# Reading the interface of a minibinder against Endonuclease III

The starting design is an 83-residue minibinder that lays two helices and the loop after them against Endonuclease III. All structures and outcomes described here come from a computational model and have not been checked by experiment.

Target sequence: MTEPSSTQEGPPSNGTYTLLVAVTERFEAEVGALGRKRFDAPVYCYTGSAFGTGGFGRIDRHRRLAAGESDARHWHVDYLLGHQATTLAGVVKTHGEDVECVVARRLGDGPISGFGASDCDCPSHLVSREGFDAAIAEVQTVHADIVDAAAVTVEQFE

Starting binder: NNLSPGEQETERERESRERRARRLRKHIRAVARVAVKKGDVEEFKEFLREIVEMGYPLDERTLRLMAKLLEEVKREVARQRQQ

The binder gathers around a target loop carrying His74 and Trp75. Leu24 and His27 from binder helix 1 lie against Trp75, as do Phe47, Ile51 and Met54 from helix 2 and Tyr56 from the following loop. On one side, binder Glu50 forms salt bridges with target Arg58 and Arg61. On the other, a run of arginines on helix 1 faces the target stretch from Ser118 to Asp121.

Each mutant is compared with its parent, meaning the best design up to that point.

## Helix 2 along the target's loops

E46D leaves predicted affinity about where it was, and the parent stays. Binder Glu46 rests against target His74, while aspartate, with the same charge and one less methylene, only grazes the ring. That contact seems to be worth little.

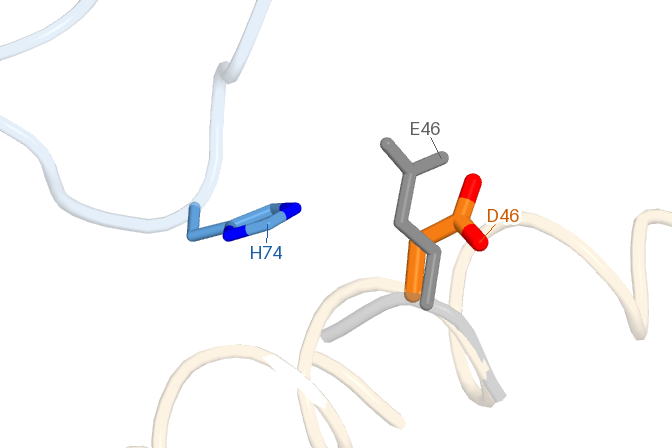
E46D beside target His74, with the old binder overlaid on the new pose; the old side chain is gray, the new one orange and target residues blue. In every panel, a dashed line is a polar contact in that particular model; only those that persist from model to model count as bonds in the text.

With F47S, predicted affinity is lower, so the replacement is dropped. Binder Phe47 lies against both target His74 and Trp75. Serine keeps His74 and hydrogen-bonds to it, but no longer reaches Trp75, and binder His27 and Glu50 lose their own hydrogen bonds to His74. The hydroxyl may be upsetting the polar contacts around it.

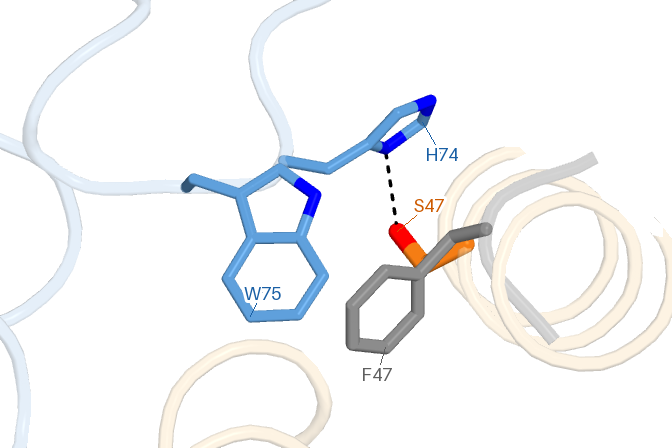
F47S with target His74 and Trp75.

F47H is computed to be strongly unfavorable and is also dropped. Histidine still touches both target rings and adds a hydrogen bond to His74, but binder His27 loses its bond to the His74 backbone and binder Glu50 its bond to Trp75. New links from binder Arg22 to target Asp119 and from binder Arg23 to the target Gly116 backbone do not compensate. Keeping a ring is evidently not enough, perhaps because a polar one disturbs its neighbors.

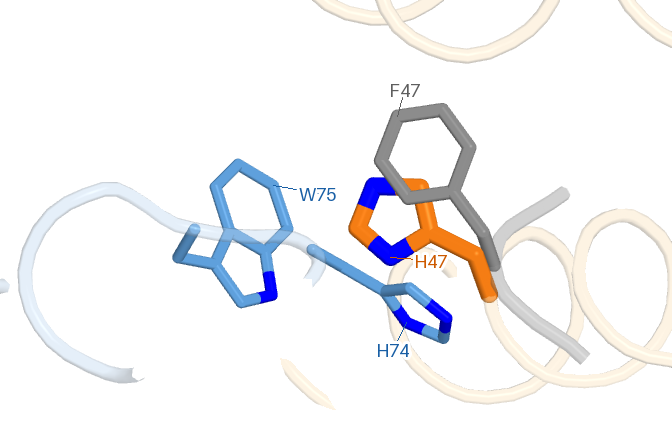
F47H with target His74 and Trp75.

The modelled interface deteriorates with M54V, so methionine stays. At the end of helix 2, binder Met54 leans on target Arg58 and Trp75 and shares a main-chain hydrogen bond with target Gly52. Valine gives up all of this for a glancing contact with target Gly54. Its branch close to the backbone may suit this helix end poorly.

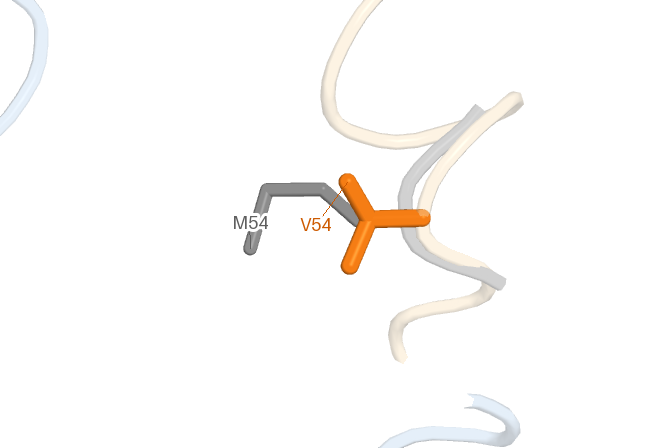
M54V, with the old binder overlaid on the new pose and no target residue near enough to draw.

For E43Y the predicted effect is positive, and this mutant becomes the parent. Both glutamate and tyrosine at this helix 2 position hydrogen-bond to the backbone of target Arg73 and sit against His74, so the contacts alone do not explain the gain. An aromatic ring may simply cover the histidine better than a flexible acid does.

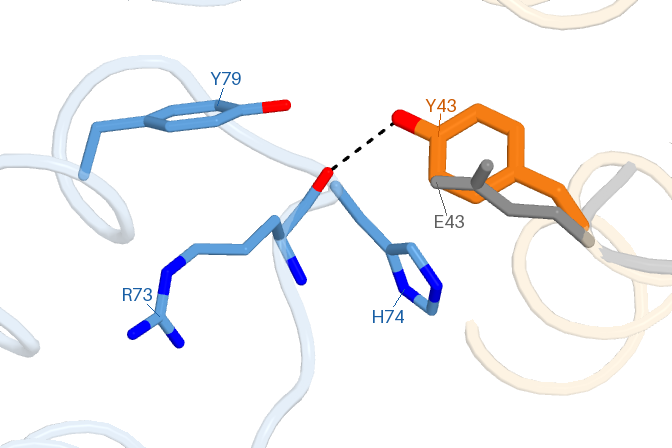
E43Y near target Arg73, His74 and Tyr79, with the old binder overlaid on the new pose.

F47G makes the design more likely to bind, by the model, and is carried forward with Tyr43. The phenyl ring's contacts with target His74 and Trp75 disappear, and the Gly47 backbone hydrogen-bonds to His74. Binder His27 and Val31 now settle against that histidine, and binder Tyr43 gains a hydrogen bond to target Tyr79.

Glycine usually costs helix stability, but here it plausibly lets His74 nestle between the helices without meeting a polar side chain such as serine or histidine. Those two were tested before Tyr43 was present, so the comparison is imperfect. Binder His27 loses its bond to the His74 backbone in all three mutants, so that loss cannot be what separates them.

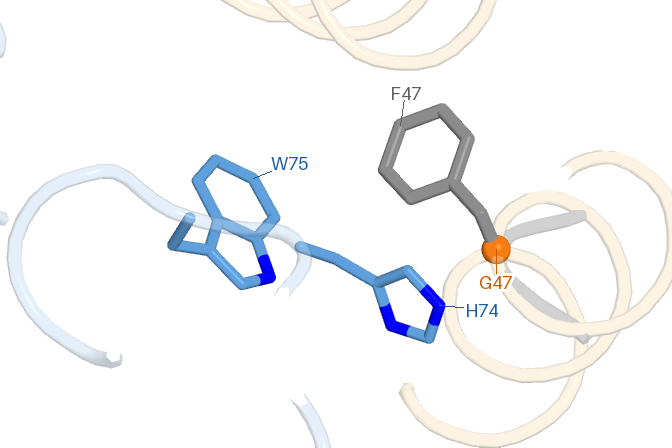
F47G with target His74 and Trp75.

## Around target Phe51 and Arg58

Predicted affinity is lower for R20P, which is not kept. In the current parent, Arg20 on helix 1 lies against target Phe51 and forms a salt bridge with target Asp98. Proline leaves Phe51 and hardly reaches Asp98, and binder Ser16 loses its hydrogen bond to that aspartate too. Proline also lacks the amide hydrogen a helix relies on, which may add to the cost.

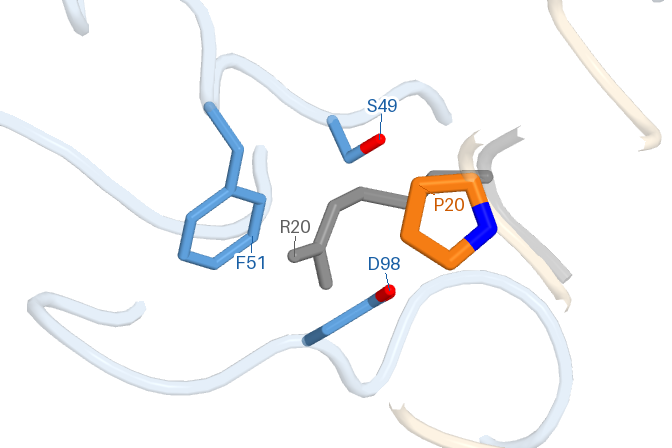
R20P with target Ser49, Phe51 and Asp98.

M54N is computed to be roughly neutral, and the parent keeps Met54. The methionine now rests on target Arg58 and Arg61, whereas asparagine makes a main-chain hydrogen bond with target Thr53. Binder Lys26 picks up target Ala117, while binder Glu50 loses its close fit against Arg61. Since an unbranched polar residue is tolerated, valine's problem may have been shape, although the parents differ.

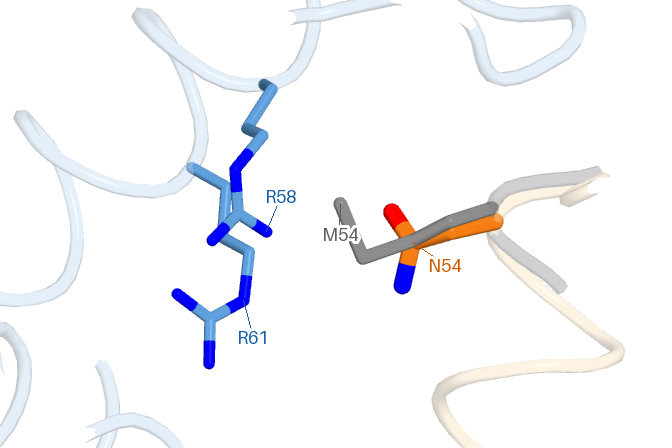
M54N with target Arg58 and Arg61.

R20I makes no appreciable difference to predicted affinity and is not adopted. Isoleucine loses the salt bridge to target Asp98 but stays against Phe51, and binder Glu50 again eases away from target Arg61. Set beside proline, this suggests that covering Phe51 from an intact helix matters more than the charge.

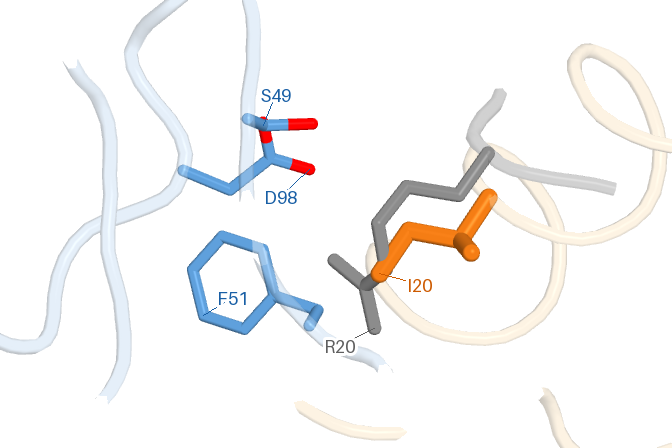
R20I with target Ser49, Phe51 and Asp98.

## The binder loop and target Trp75

The modelled interface improves with P57E, which joins the parent. In the loop after helix 2, Pro57 only brushes target Phe51, while glutamate lies against target Gly52. Farther off, the backbone of binder Tyr43 gains a hydrogen bond to target His74, and binder Glu50 loses its snug contact with target Arg61 and its hydrogen bond to Trp75. The new glutamate forms no salt bridge, so the benefit may come from freeing the loop of proline's rigidity.

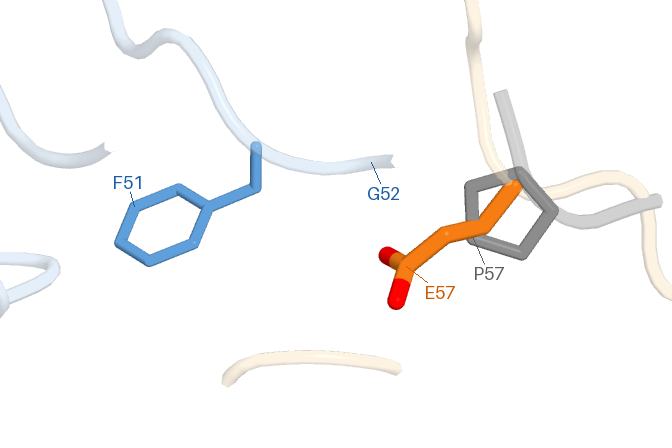
P57E with target Phe51 and Gly52.

G55T has a large negative predicted effect and is discarded. Binder Gly55, just past helix 2, makes a main-chain hydrogen bond with target Thr53. Threonine loses it and merely skims target Gly52 and Thr53. Glycines at helix ends often adopt backbone angles that are difficult for a β-branched residue, a likely explanation here.

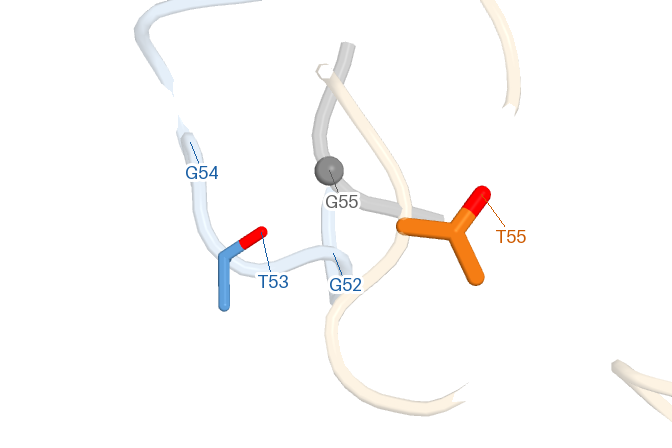
G55T with target Gly52, Thr53 and Gly54.

The L24K mutant is far less likely to bind, by the model, so leucine stays. Leu24 on helix 1 sits against target Trp75, while lysine finds no stable partner on the target. Binder Met54 and Tyr56 also lose Trp75, and Tyr56 trades target Arg58 for Gly52. A charged group probably cannot be accommodated in this nonpolar cluster, and the binder's hold on the indole loosens.

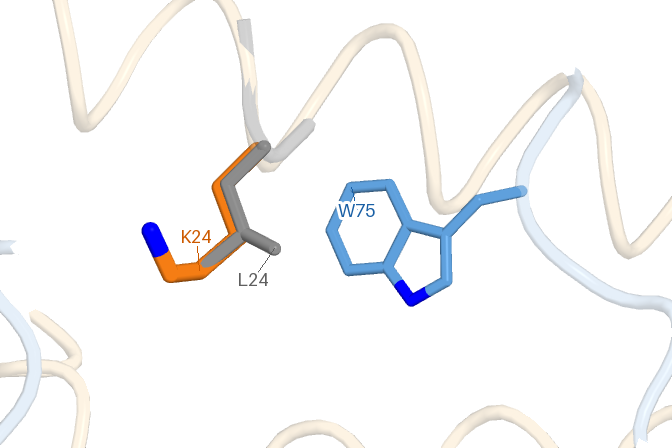
L24K with target Trp75.

## The polar rim

E46K leaves the modelled interface about as good as before, and the parent is unchanged. Binder Glu46 by now has only faint contact with target His74. Lysine lies against that ring and forms a salt bridge with target Asp71. Such a pair may gain little because both charges are already well served by water.

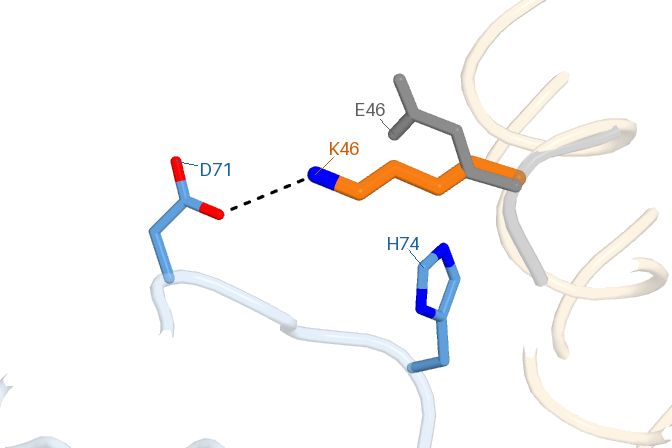
E46K with target Asp71 and His74.

The predicted effect of R23K is negligible, so arginine is retained. On helix 1, Arg23 pairs with target Glu100 and Asp119 and touches Ala117. Lysine keeps the Glu100 salt bridge, hydrogen-bonds to the target Gly116 backbone and contacts Ser118, while binder Arg22 moves against Asp119. Either cation appears to suit this acidic patch.

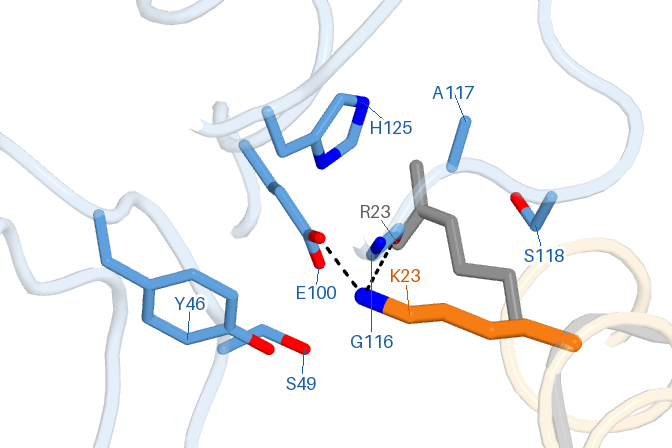
R23K among target residues including Glu100, Gly116, Ala117 and Ser118.

Predicted affinity holds steady with E46Q, which is not kept. Glutamine, like the parent's glutamate, scarcely meets target His74. With acidic, basic and neutral residues faring alike, charge at binder position 46 seems unimportant.

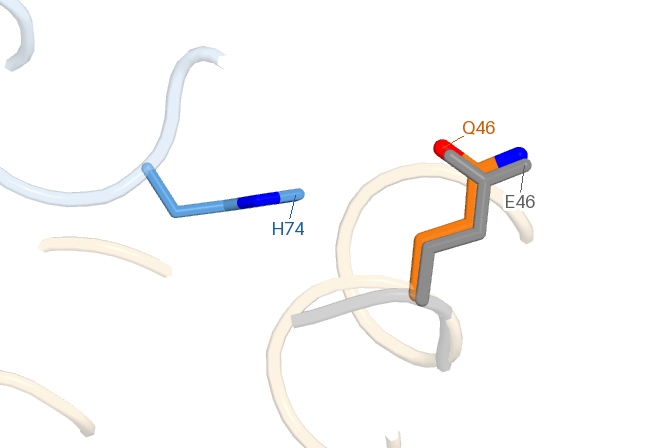
E46Q with target His74.

The R22N mutant is about as likely to bind as the parent, by the model, and Arg22 stays. Both residues make only marginal contact from helix 1 to target Asp119, so there is probably little to lose by removing the charge.

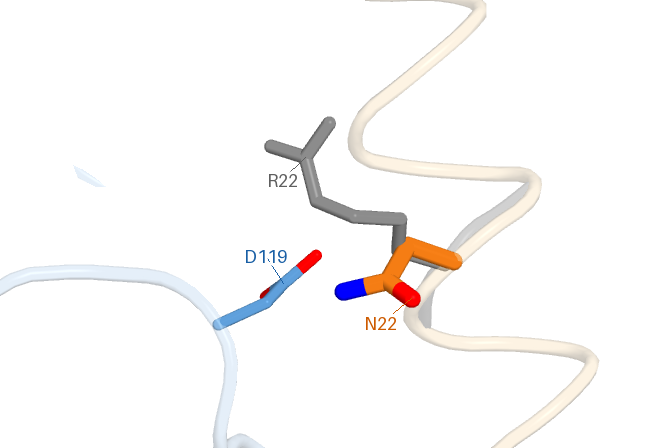
R22N with target Asp119.

R20H is computed to be neither favorable nor unfavorable, and the parent stands. Histidine keeps the contact with target Phe51 and replaces the Asp98 salt bridge with a hydrogen bond, which fits the reading from isoleucine. Binder Glu57 loses target Gly52 at no evident cost, hinting that this contact is not the whole reason for the P57E gain.

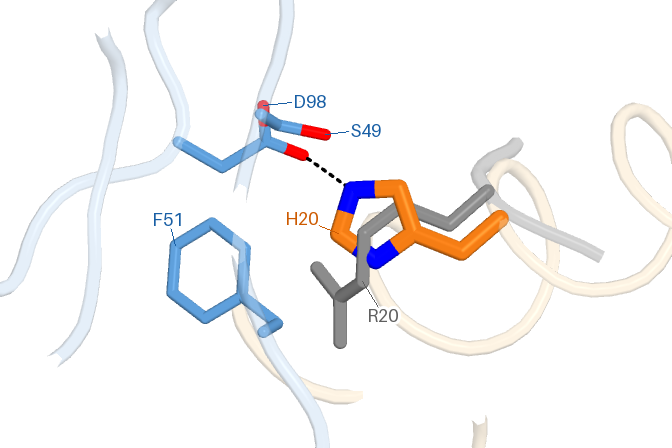
R20H with target Ser49, Phe51 and Asp98.

## The interface as a whole

The best design in the series is E43Y/F47G/P57E, with a confidently modelled interface and far higher predicted affinity than the start.

Its sequence: NNLSPGEQETERERESRERRARRLRKHIRAVARVAVKKGDVEYFKEGLREIVEMGYELDERTLRLMAKLLEEVKREVARQRQQ

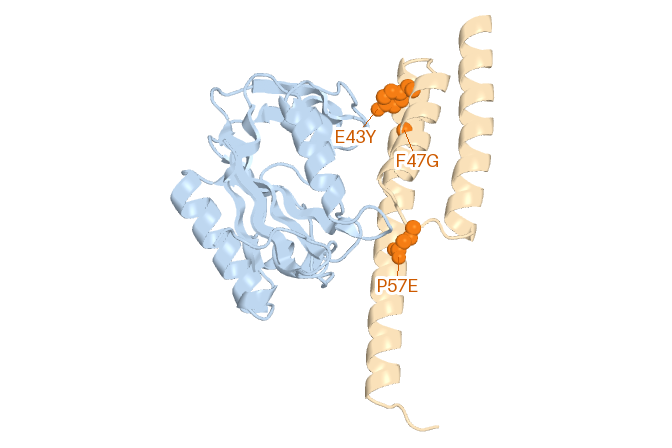
The final complex, with the target pale blue, the binder pale orange and the side chains changed in E43Y/F47G/P57E as orange spheres.

The predictions favor a binder that encloses target His74 and Trp75. Around His74, they prefer tyrosine at binder position 43, which also reaches target Arg73 and Tyr79, and glycine at 47, with binder His27 and Val31 closing in from helix 1. Around Trp75, they favor the nonpolar binder Leu24, accompanied by Met54 and Tyr56. Binder Glu50 links target Arg61 and His74, though it is never varied.

In the binder loop, the model prefers glycine at 55, bonded through its backbone to target Thr53, and glutamate over proline at 57. Binder position 20 appears to need a side chain that reaches target Phe51, whether arginine, isoleucine or histidine. Position 23 accepts arginine or lysine, 54 accepts methionine or asparagine, and 22 and 46 tolerate every replacement tried.

The predictions argue against a positive charge at binder position 24, serine or histidine at 47, proline at 20, and β-branched residues at 54 or 55. They reward a close fit around the target's histidine and tryptophan more than added salt bridges at the rim.